The target was a DUF3227 domain-containing protein.

Target sequence: MMSMATRAREPSSTNPSGNFWPAQKSSGNSNSAPEEAFSSLLTGIVCDALSNALGRYVLDILASKGLLDDSDNPKEFDRELQSLFGNGASVLERIVVKDLYRKLSIPYDSDARFDYEKSLATAKEVCFVESRLK

Starting nanobody (numbered sequentially, not by an antibody scheme): EVQLVESGGGLVQPGGSLTLSCAASGSTSGINVMAWYRQAPGKKRELVAGINRGGRTNGMDSVKGRFTISRDNAKNSVYLQMNSLRAEDTAVYYCAALAVISDDLYQYWGQGTLVTVSS

The two are predicted to dock like this:
């Protein structure tokens, strides 16, 4: 007996959550609860990572200037961190991804090529799949 | 890369029980979610129950209280205990897995095991 294997997405936006884990039928399909749950999880992780790395005072200043508002826009957030911290941005981003993966029970491979946007897209898809399990 | 092998299907009377098993082999370190799906004749494949690596579970409402999913991470295996079976549970049951490998998502499917609930 042979299993069929397919790549769930390529690139990260091939909608693997819809094809792999068909949504349960519902009459109101406008619910954004999975998006909101992921955004809340990510924002909390980002907030903790920045607080631990920079201290609360600096975090509060950056938050007042809107940094945390972009935390669920990975491309813009990466750009802002690079502008603020240069080479240090990737250190903060790895902490965020490591914690996110831990909370979602995703195996973290510290030796793999690091790509913040890809890692977050993968975590987001796993979070959406798991929301259907709840 | 990953092979999923189902077992435990068969013919059972209404009210009876079956345990389905699914063993994953090959490159299993990235498997995150394992699940059981079913497809009855003329119907779309539907999620029956799923379990993530951390043990969190869910299942469809019509099987709630009758079917229990469990997982043995050391054996990379998932089980579906089916109790109080009804004729409408007749279907081909598929094991499925979602794996994360180098931040890419992969899905794997078994070939299925037939469950027939009939007098």

All structures and outcomes described here were predicted by computation, and none was measured in an experiment.

## Mutant 1: N52->W/Q107->M

Here N52->W/Q107->M was examined in the starting binder. N52, in CDR2, had packed against and hydrogen-bonded to target E130, while Q107, in CDR3, had paired its backbone with target T6 and rested on target F20. Predicted binding was diminished, and the start remained the running best. The mutant could not be placed reliably on the target, so contacts did not reveal which substitution was responsible.

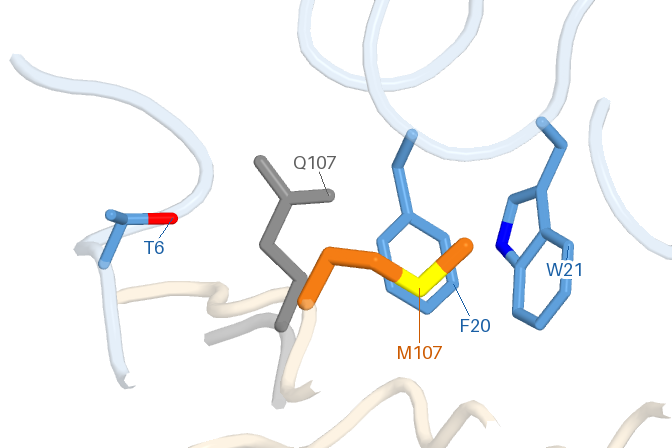
Q107->M overlaid on the earlier pose near target T6, F20 and W21, with the old side chain gray, the new one orange and target residues blue. These views use one predicted model apiece and draw its polar contacts as dashes; the text goes by what most predictions agree on, which may be fewer bonds.

## Mutant 2: R53->T

R53->T shortened a CDR2 side chain that lay against target S105. Compared with the running best, predicted binding was weaker, and the substitution was dropped. No dependable pose emerged. Threonine may have lacked the reach or charge that arginine offered to this target loop.

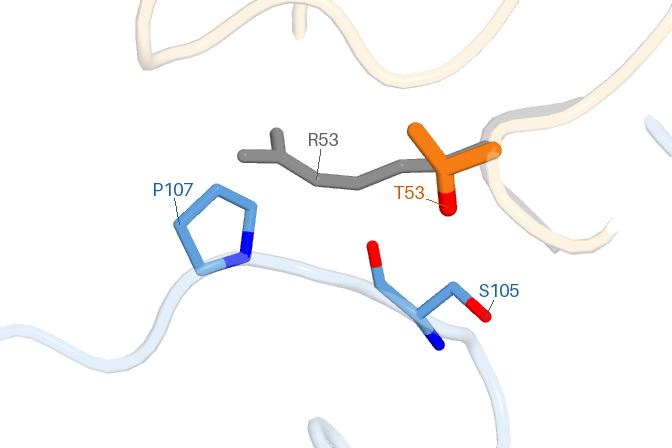
R53->T overlaid on the earlier pose, beside target S105 and P107.

## Mutant 3: V33->Q/L105->W

V33->Q/L105->W replaced a CDR1 valine touching target W21 and a CDR3 leucine that met target A8, T122 and E125, with a backbone hydrogen bond to A8. When placed in the running best, the pair was predicted to be unfavorable to binding and was not kept. The binding geometry was uncertain. Either added polarity beside the target tryptophan or added bulk against the target helix could have been the cause.

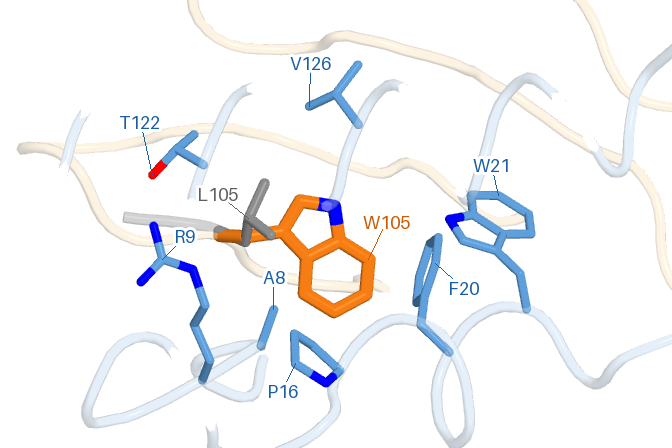
L105->W overlaid on the earlier pose, among target A8, R9, F20, W21, T122 and V126.

## Mutant 4: Q107->S

Q107->S trimmed the CDR3 glutamine that contacted target F20 and the backbone of target T6. In this mutant, the binder's modelled hold was essentially unchanged, and glutamine was retained. Serine only grazed target E10 and F20. The pose shifted, bringing binder Q111 against target M4 and separating binder N52 from target E130. The gains and losses may have roughly cancelled.

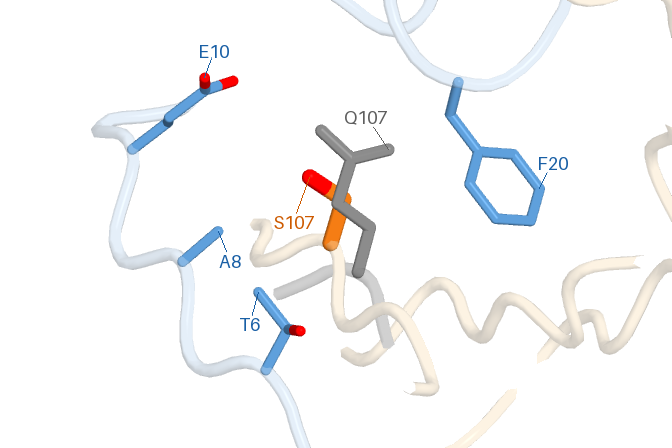
Q107->S with target T6, A8, E10 and F20.

## Mutant 5: S29->W/N52->Y

S29->W/N52->Y put aromatic rings in place of a CDR1 serine that brushed target P107 and the CDR2 asparagine bonded to target E130. Once both were introduced, the binder was predicted to bind more loosely, and neither was kept. No reliable pose was obtained. As in mutant 1, a large ring at binder position 52 may have fitted poorly, although neither mutant tested that alone.

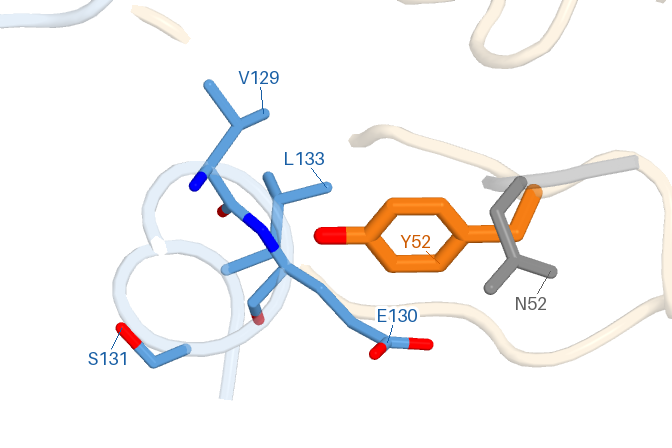
N52->Y with target V129, E130, S131 and L133.

## Mutant 6: N32->R

Here N32->R was examined in CDR1, where asparagine had made only glancing contact with target L104, S105, I106, V126 and E130. Predicted binding was greatly enhanced, and this mutant became the running best.

Arginine hydrogen-bonded to the backbone of target L104 and S105, lay against target V126 and formed a salt bridge with target E130. Its length probably let it span a gap that asparagine could not, placing a positive group among backbone carbonyls and an acid. The pose also shifted. Binder T57 paired its backbone with target K134, and binder R56 met target L133. Binder R53 left target S105, while binder N52 and N58 lost their hydrogen bonds to target E130 and L133, respectively.

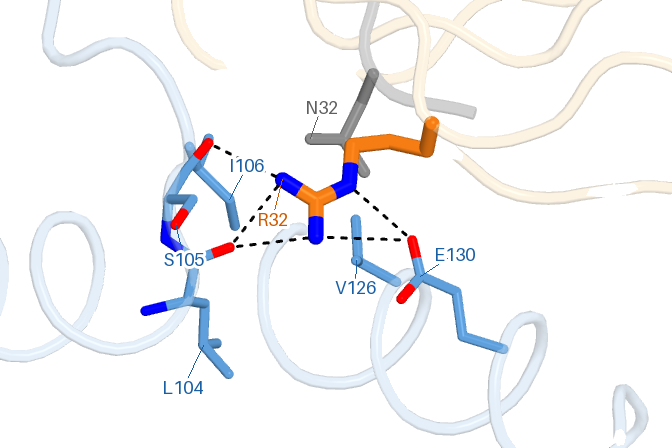
N32->R with target L104, S105, I106, V126 and E130.

## Mutant 7: G50->D/I51->T

G50->D/I51->T changed adjacent CDR2 residues. Both had lightly touched target L133, and the glycine had also skimmed target W21. Against the running best, predicted binding was stronger, and both substitutions were carried forward.

Aspartate formed a salt bridge with target R132 and a hydrogen bond with target W21, whereas threonine still only brushed target L133. Among other adjustments, binder N52 regained its bond to target E130, and target W21 exchanged contact with binder L47 for contact with binder A35. The new charge pair was a plausible source of the gain, but the two substitutions were not tested separately.

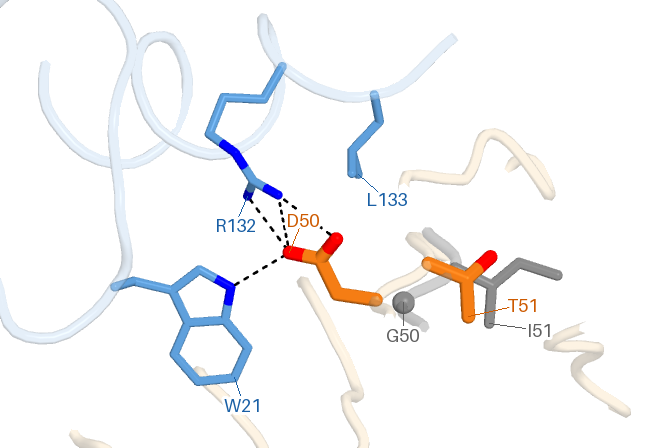
G50->D/I51->T with target W21, R132 and L133.

## Mutant 8: N58->I/L105->N

N58->I/L105->N altered a CDR2 asparagine, by then only marginally in contact with target R132 and L133, and the CDR3 leucine, which now leaned on target R9 and E125. In the running best, the pair appeared strongly unfavorable to predicted binding and was discarded. The complex could not be modelled with confidence. Loss of the leucine's nonpolar packing may have mattered, though its share could not be separated.

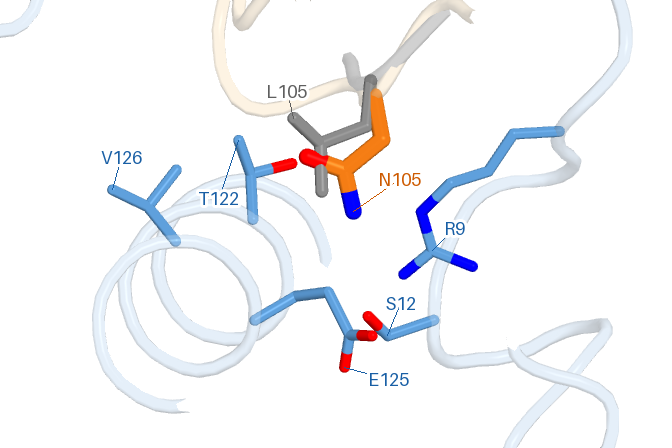
L105->N overlaid on the earlier pose, near target R9, S12, T122, E125 and V126.

## Mutant 9: N52->L

N52->L exchanged the CDR2 amide, which hydrogen-bonded to target E130 and packed against it and target L133, for a similarly sized hydrocarbon. In this mutant, the binder's computed hold was much weaker, so asparagine stayed. Leucine preserved the packing but could not make the hydrogen bond, and binder D50 lost its polar links to target W21 and R132. Because the N52 bond had disappeared without net harm in mutants 4 and 6, the penalty probably reflected wider disruption of this polar patch.

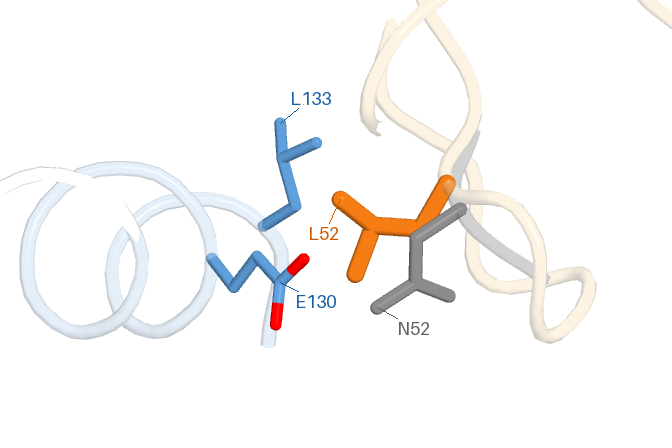
N52->L with target E130 and L133.

## Mutant 10: V33->R/R56->N

V33->R/R56->N replaced the CDR1 valine seated against target W21 and E130 and a CDR2 arginine lying along target L133 and K134. With both in place, the binder was expected to bind far more loosely, and the pair was set aside. No trustworthy pose resulted. Crowding at binder position 33 was one possible cause, and lost packing at position 56 another.

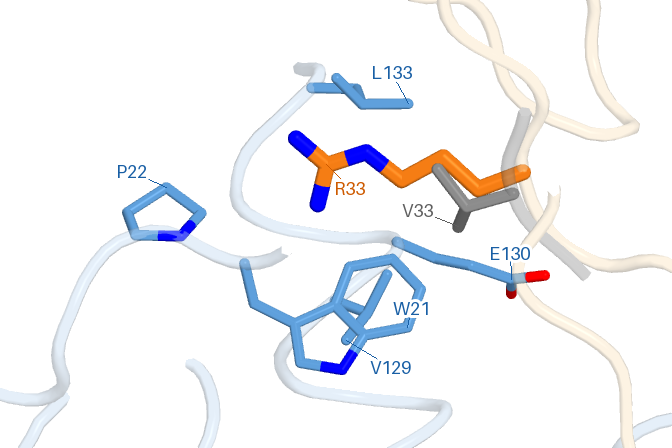
V33->R with target W21, P22, V129, E130 and L133.

## Mutant 11: R56->Y/V100->M

Here R56->Y/V100->M was examined. The CDR2 arginine had contacted target L133 and K134, and the CDR3 valine had sat against target I106 and T122. Predicted binding was sharply diminished, leaving the running best unchanged. The mutant's placement was unresolved. Methionine may have been too long for the valine's site, but an effect of the tyrosine could not be excluded.

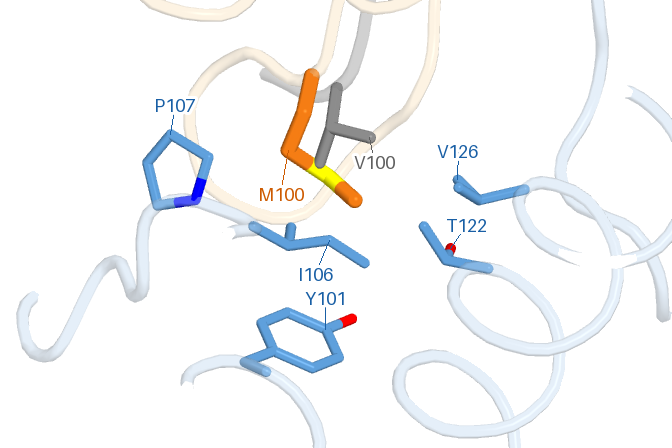
V100->M overlaid on the earlier pose, among target Y101, I106, P107, T122 and V126.

## Mutant 12: D103->W

D103->W replaced a CDR3 aspartate that touched target Y101, hydrogen-bonded to target S119 and bonded through its backbone to target T122. Relative to the running best, predicted binding was stronger, and the substitution was adopted.

Tryptophan packed against target Y101, Y108, D109, R113, F114, K118 and S119. It kept the backbone bond to target T122 and added a hydrogen bond to the backbone of target R113, while binder D104 gained a salt bridge with target K118. The indole probably filled a partly aromatic recess that aspartate had left largely empty, outweighing the lost bond to target S119.

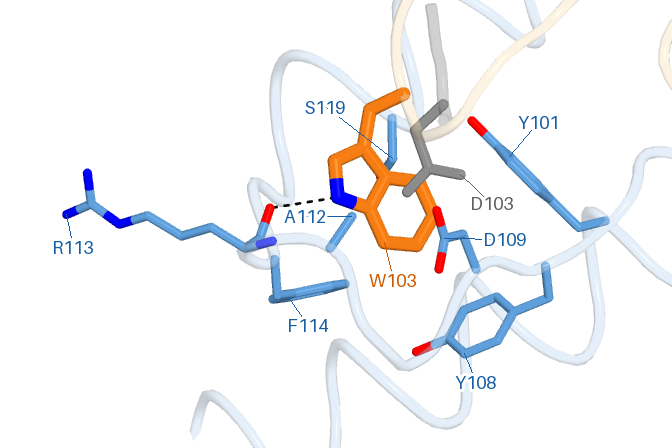
D103->W with target Y101, Y108, D109, R113, F114 and S119.

## Mutant 13: A97->Y

A97->Y enlarged a CDR3 alanine that scarcely reached target W21. Placed in the running best, it seemed inconsequential for predicted binding and was not carried forward. Tyrosine made the same faint contact, suggesting that its ring lay mostly outside the interface.

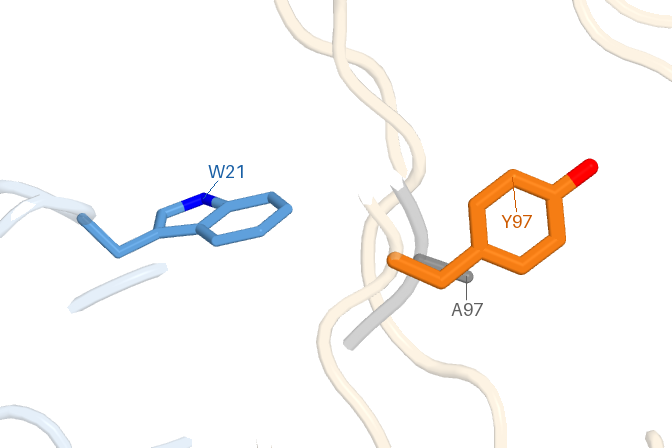
A97->Y with target W21.

## Mutant 14: V33->R

V33->R was next made alone, at the CDR1 valine packed against target W21 and E130. In this mutant, the binder's predicted hold was far weaker, and valine was retained. No convincing pose was found. Despite the nearby target acid, a long, charged side chain probably could not fit beside the target tryptophan. This substitution could therefore have accounted for the loss in mutant 10.

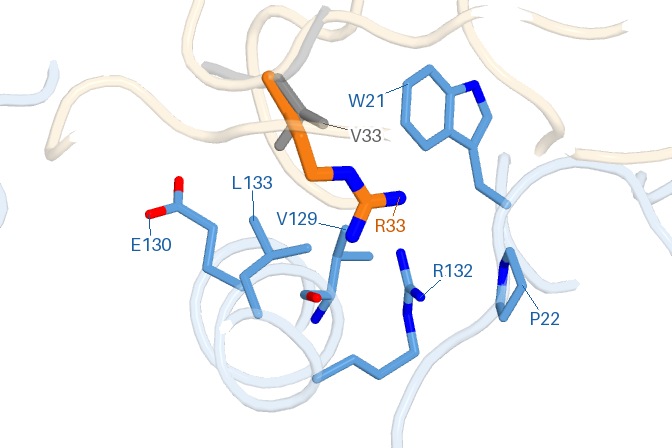
V33->R overlaid on the earlier pose, near target W21, P22, V129, E130, R132 and L133.

## Mutant 15: R32->H/W103->D

R32->H/W103->D changed the CDR1 arginine that linked target L104, S105, V126 and E130, and the CDR3 tryptophan lodged among target Y101, Y108, F114 and their neighbors. Once both were made, the binder was predicted to bind much more loosely, and neither was kept.

Histidine packed locally and hydrogen-bonded to target E130, but lacked arginine's salt bridge and bonds to the target backbone. Aspartate recovered its bond to target S119 while giving up much of tryptophan's packing. Binder R56 also lost hydrogen bonds to the target backbone. Reversing mutant 12 presumably explained part of the loss, and the size of the drop suggested that histidine contributed too.

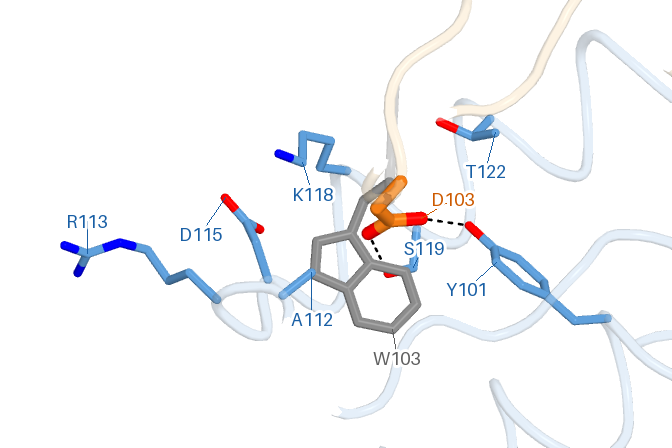
W103->D with target Y101, R113, K118, S119 and T122.

## Mutant 16: V33->T/T57->I

Here V33->T/T57->I was examined. The CDR1 valine had rested on target W21 and E130, and the CDR2 threonine had paired its backbone with target K134. Modelled binding was diminished, and the running best stood. Both new residues preserved those contacts, but binder N52 lost its hydrogen bond to target E130. A hydroxyl at binder position 33 may have unsettled that region, although the contacts did not clearly implicate either substitution.

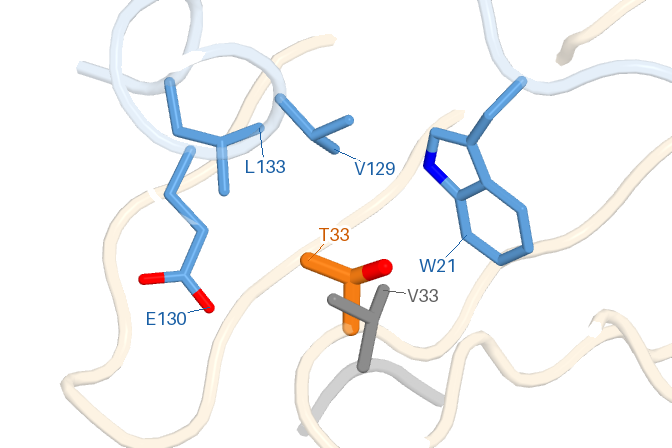
V33->T with target W21, V129, E130 and L133.

## Mutant 17: R56->N

R56->N shortened the CDR2 arginine that packed against target L133 and K134 and, in this design, hydrogen-bonded to the backbone of target E130 and L133. Versus the running best, predicted binding was about equivalent, and arginine was kept. Asparagine maintained the packing without those bonds, implying that they added little. This further pointed to V33->R as the main liability in mutant 10.

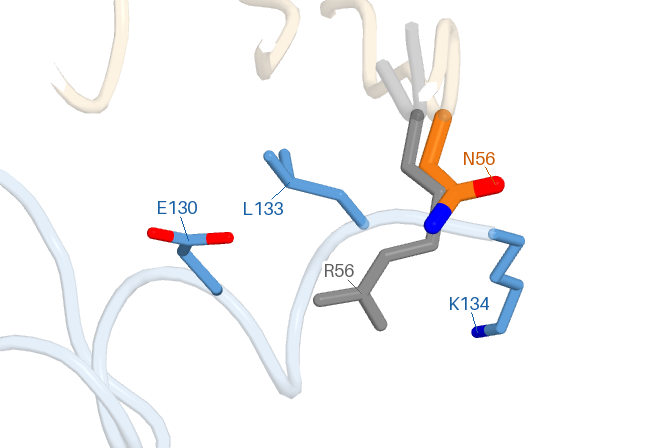
R56->N with target E130, L133 and K134.

## Mutant 18: D50->Y

D50->Y replaced the CDR2 aspartate that formed a salt bridge with target R132. Introduced into the running best, it appeared unfavorable to computed binding and was not adopted. Tyrosine leaned on target L133 instead, and in the shifted pose binder V33 left target E130 while binder L105 met target T122. The added packing apparently did not compensate for the lost charge pair, supporting a role for aspartate in mutant 7.

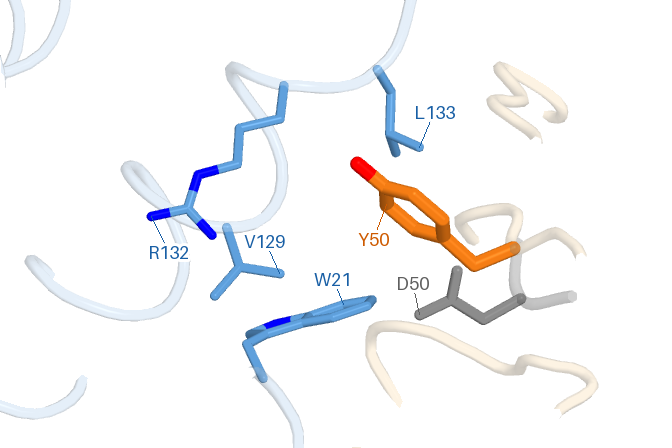
D50->Y with target W21, V129, R132 and L133.

## Final design

The overall best was mutant 12, which carried N32->R/G50->D/I51->T/D103->W. It was predicted to bind far better than the start, with a confidently modelled interface.

Final sequence: EVQLVESGGGLVQPGGSLTLSCAASGSTSGIRVMAWYRQAPGKKRELVADTNRGGRTNGMDSVKGRFTISRDNAKNSVYLQMNSLRAEDTAVYYCAALAVISWDLYQYWGQGTLVTVSS

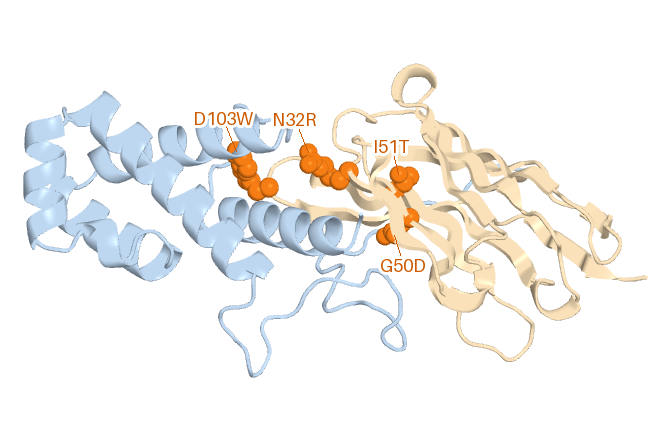
The whole final complex, with the target pale blue, the binder pale orange and side chains that differ from the start as orange spheres.

## What the predictions favored

The predictions favored a long, positive side chain at binder position 32, reaching target E130 and the backbone of target L104 and S105. They also favored an acid at binder position 50 opposite target R132, a small polar amide at position 52 beside target E130, and a large aromatic at position 103 among target Y101, Y108 and F114.

These sat around a largely nonpolar core, in which binder V33, A35, Y37, A96, L98 and W109 gathered around target F20 and W21. Binder V100 and L105 packed against the target helix bearing T122 and E125, though both were varied only in double mutants. Binder positions 56, 97 and 107 each tolerated a substitution without gain.

The changes most clearly disfavored were arginine in place of the binder's compact V33, leucine in place of N52 and tyrosine in place of D50, along with threonine at position 53 in the starting design. Aromatics at binder position 52 also fared poorly, but only paired substitutions tested them. Added size was favored where it brought new, chemically matched contacts with the target.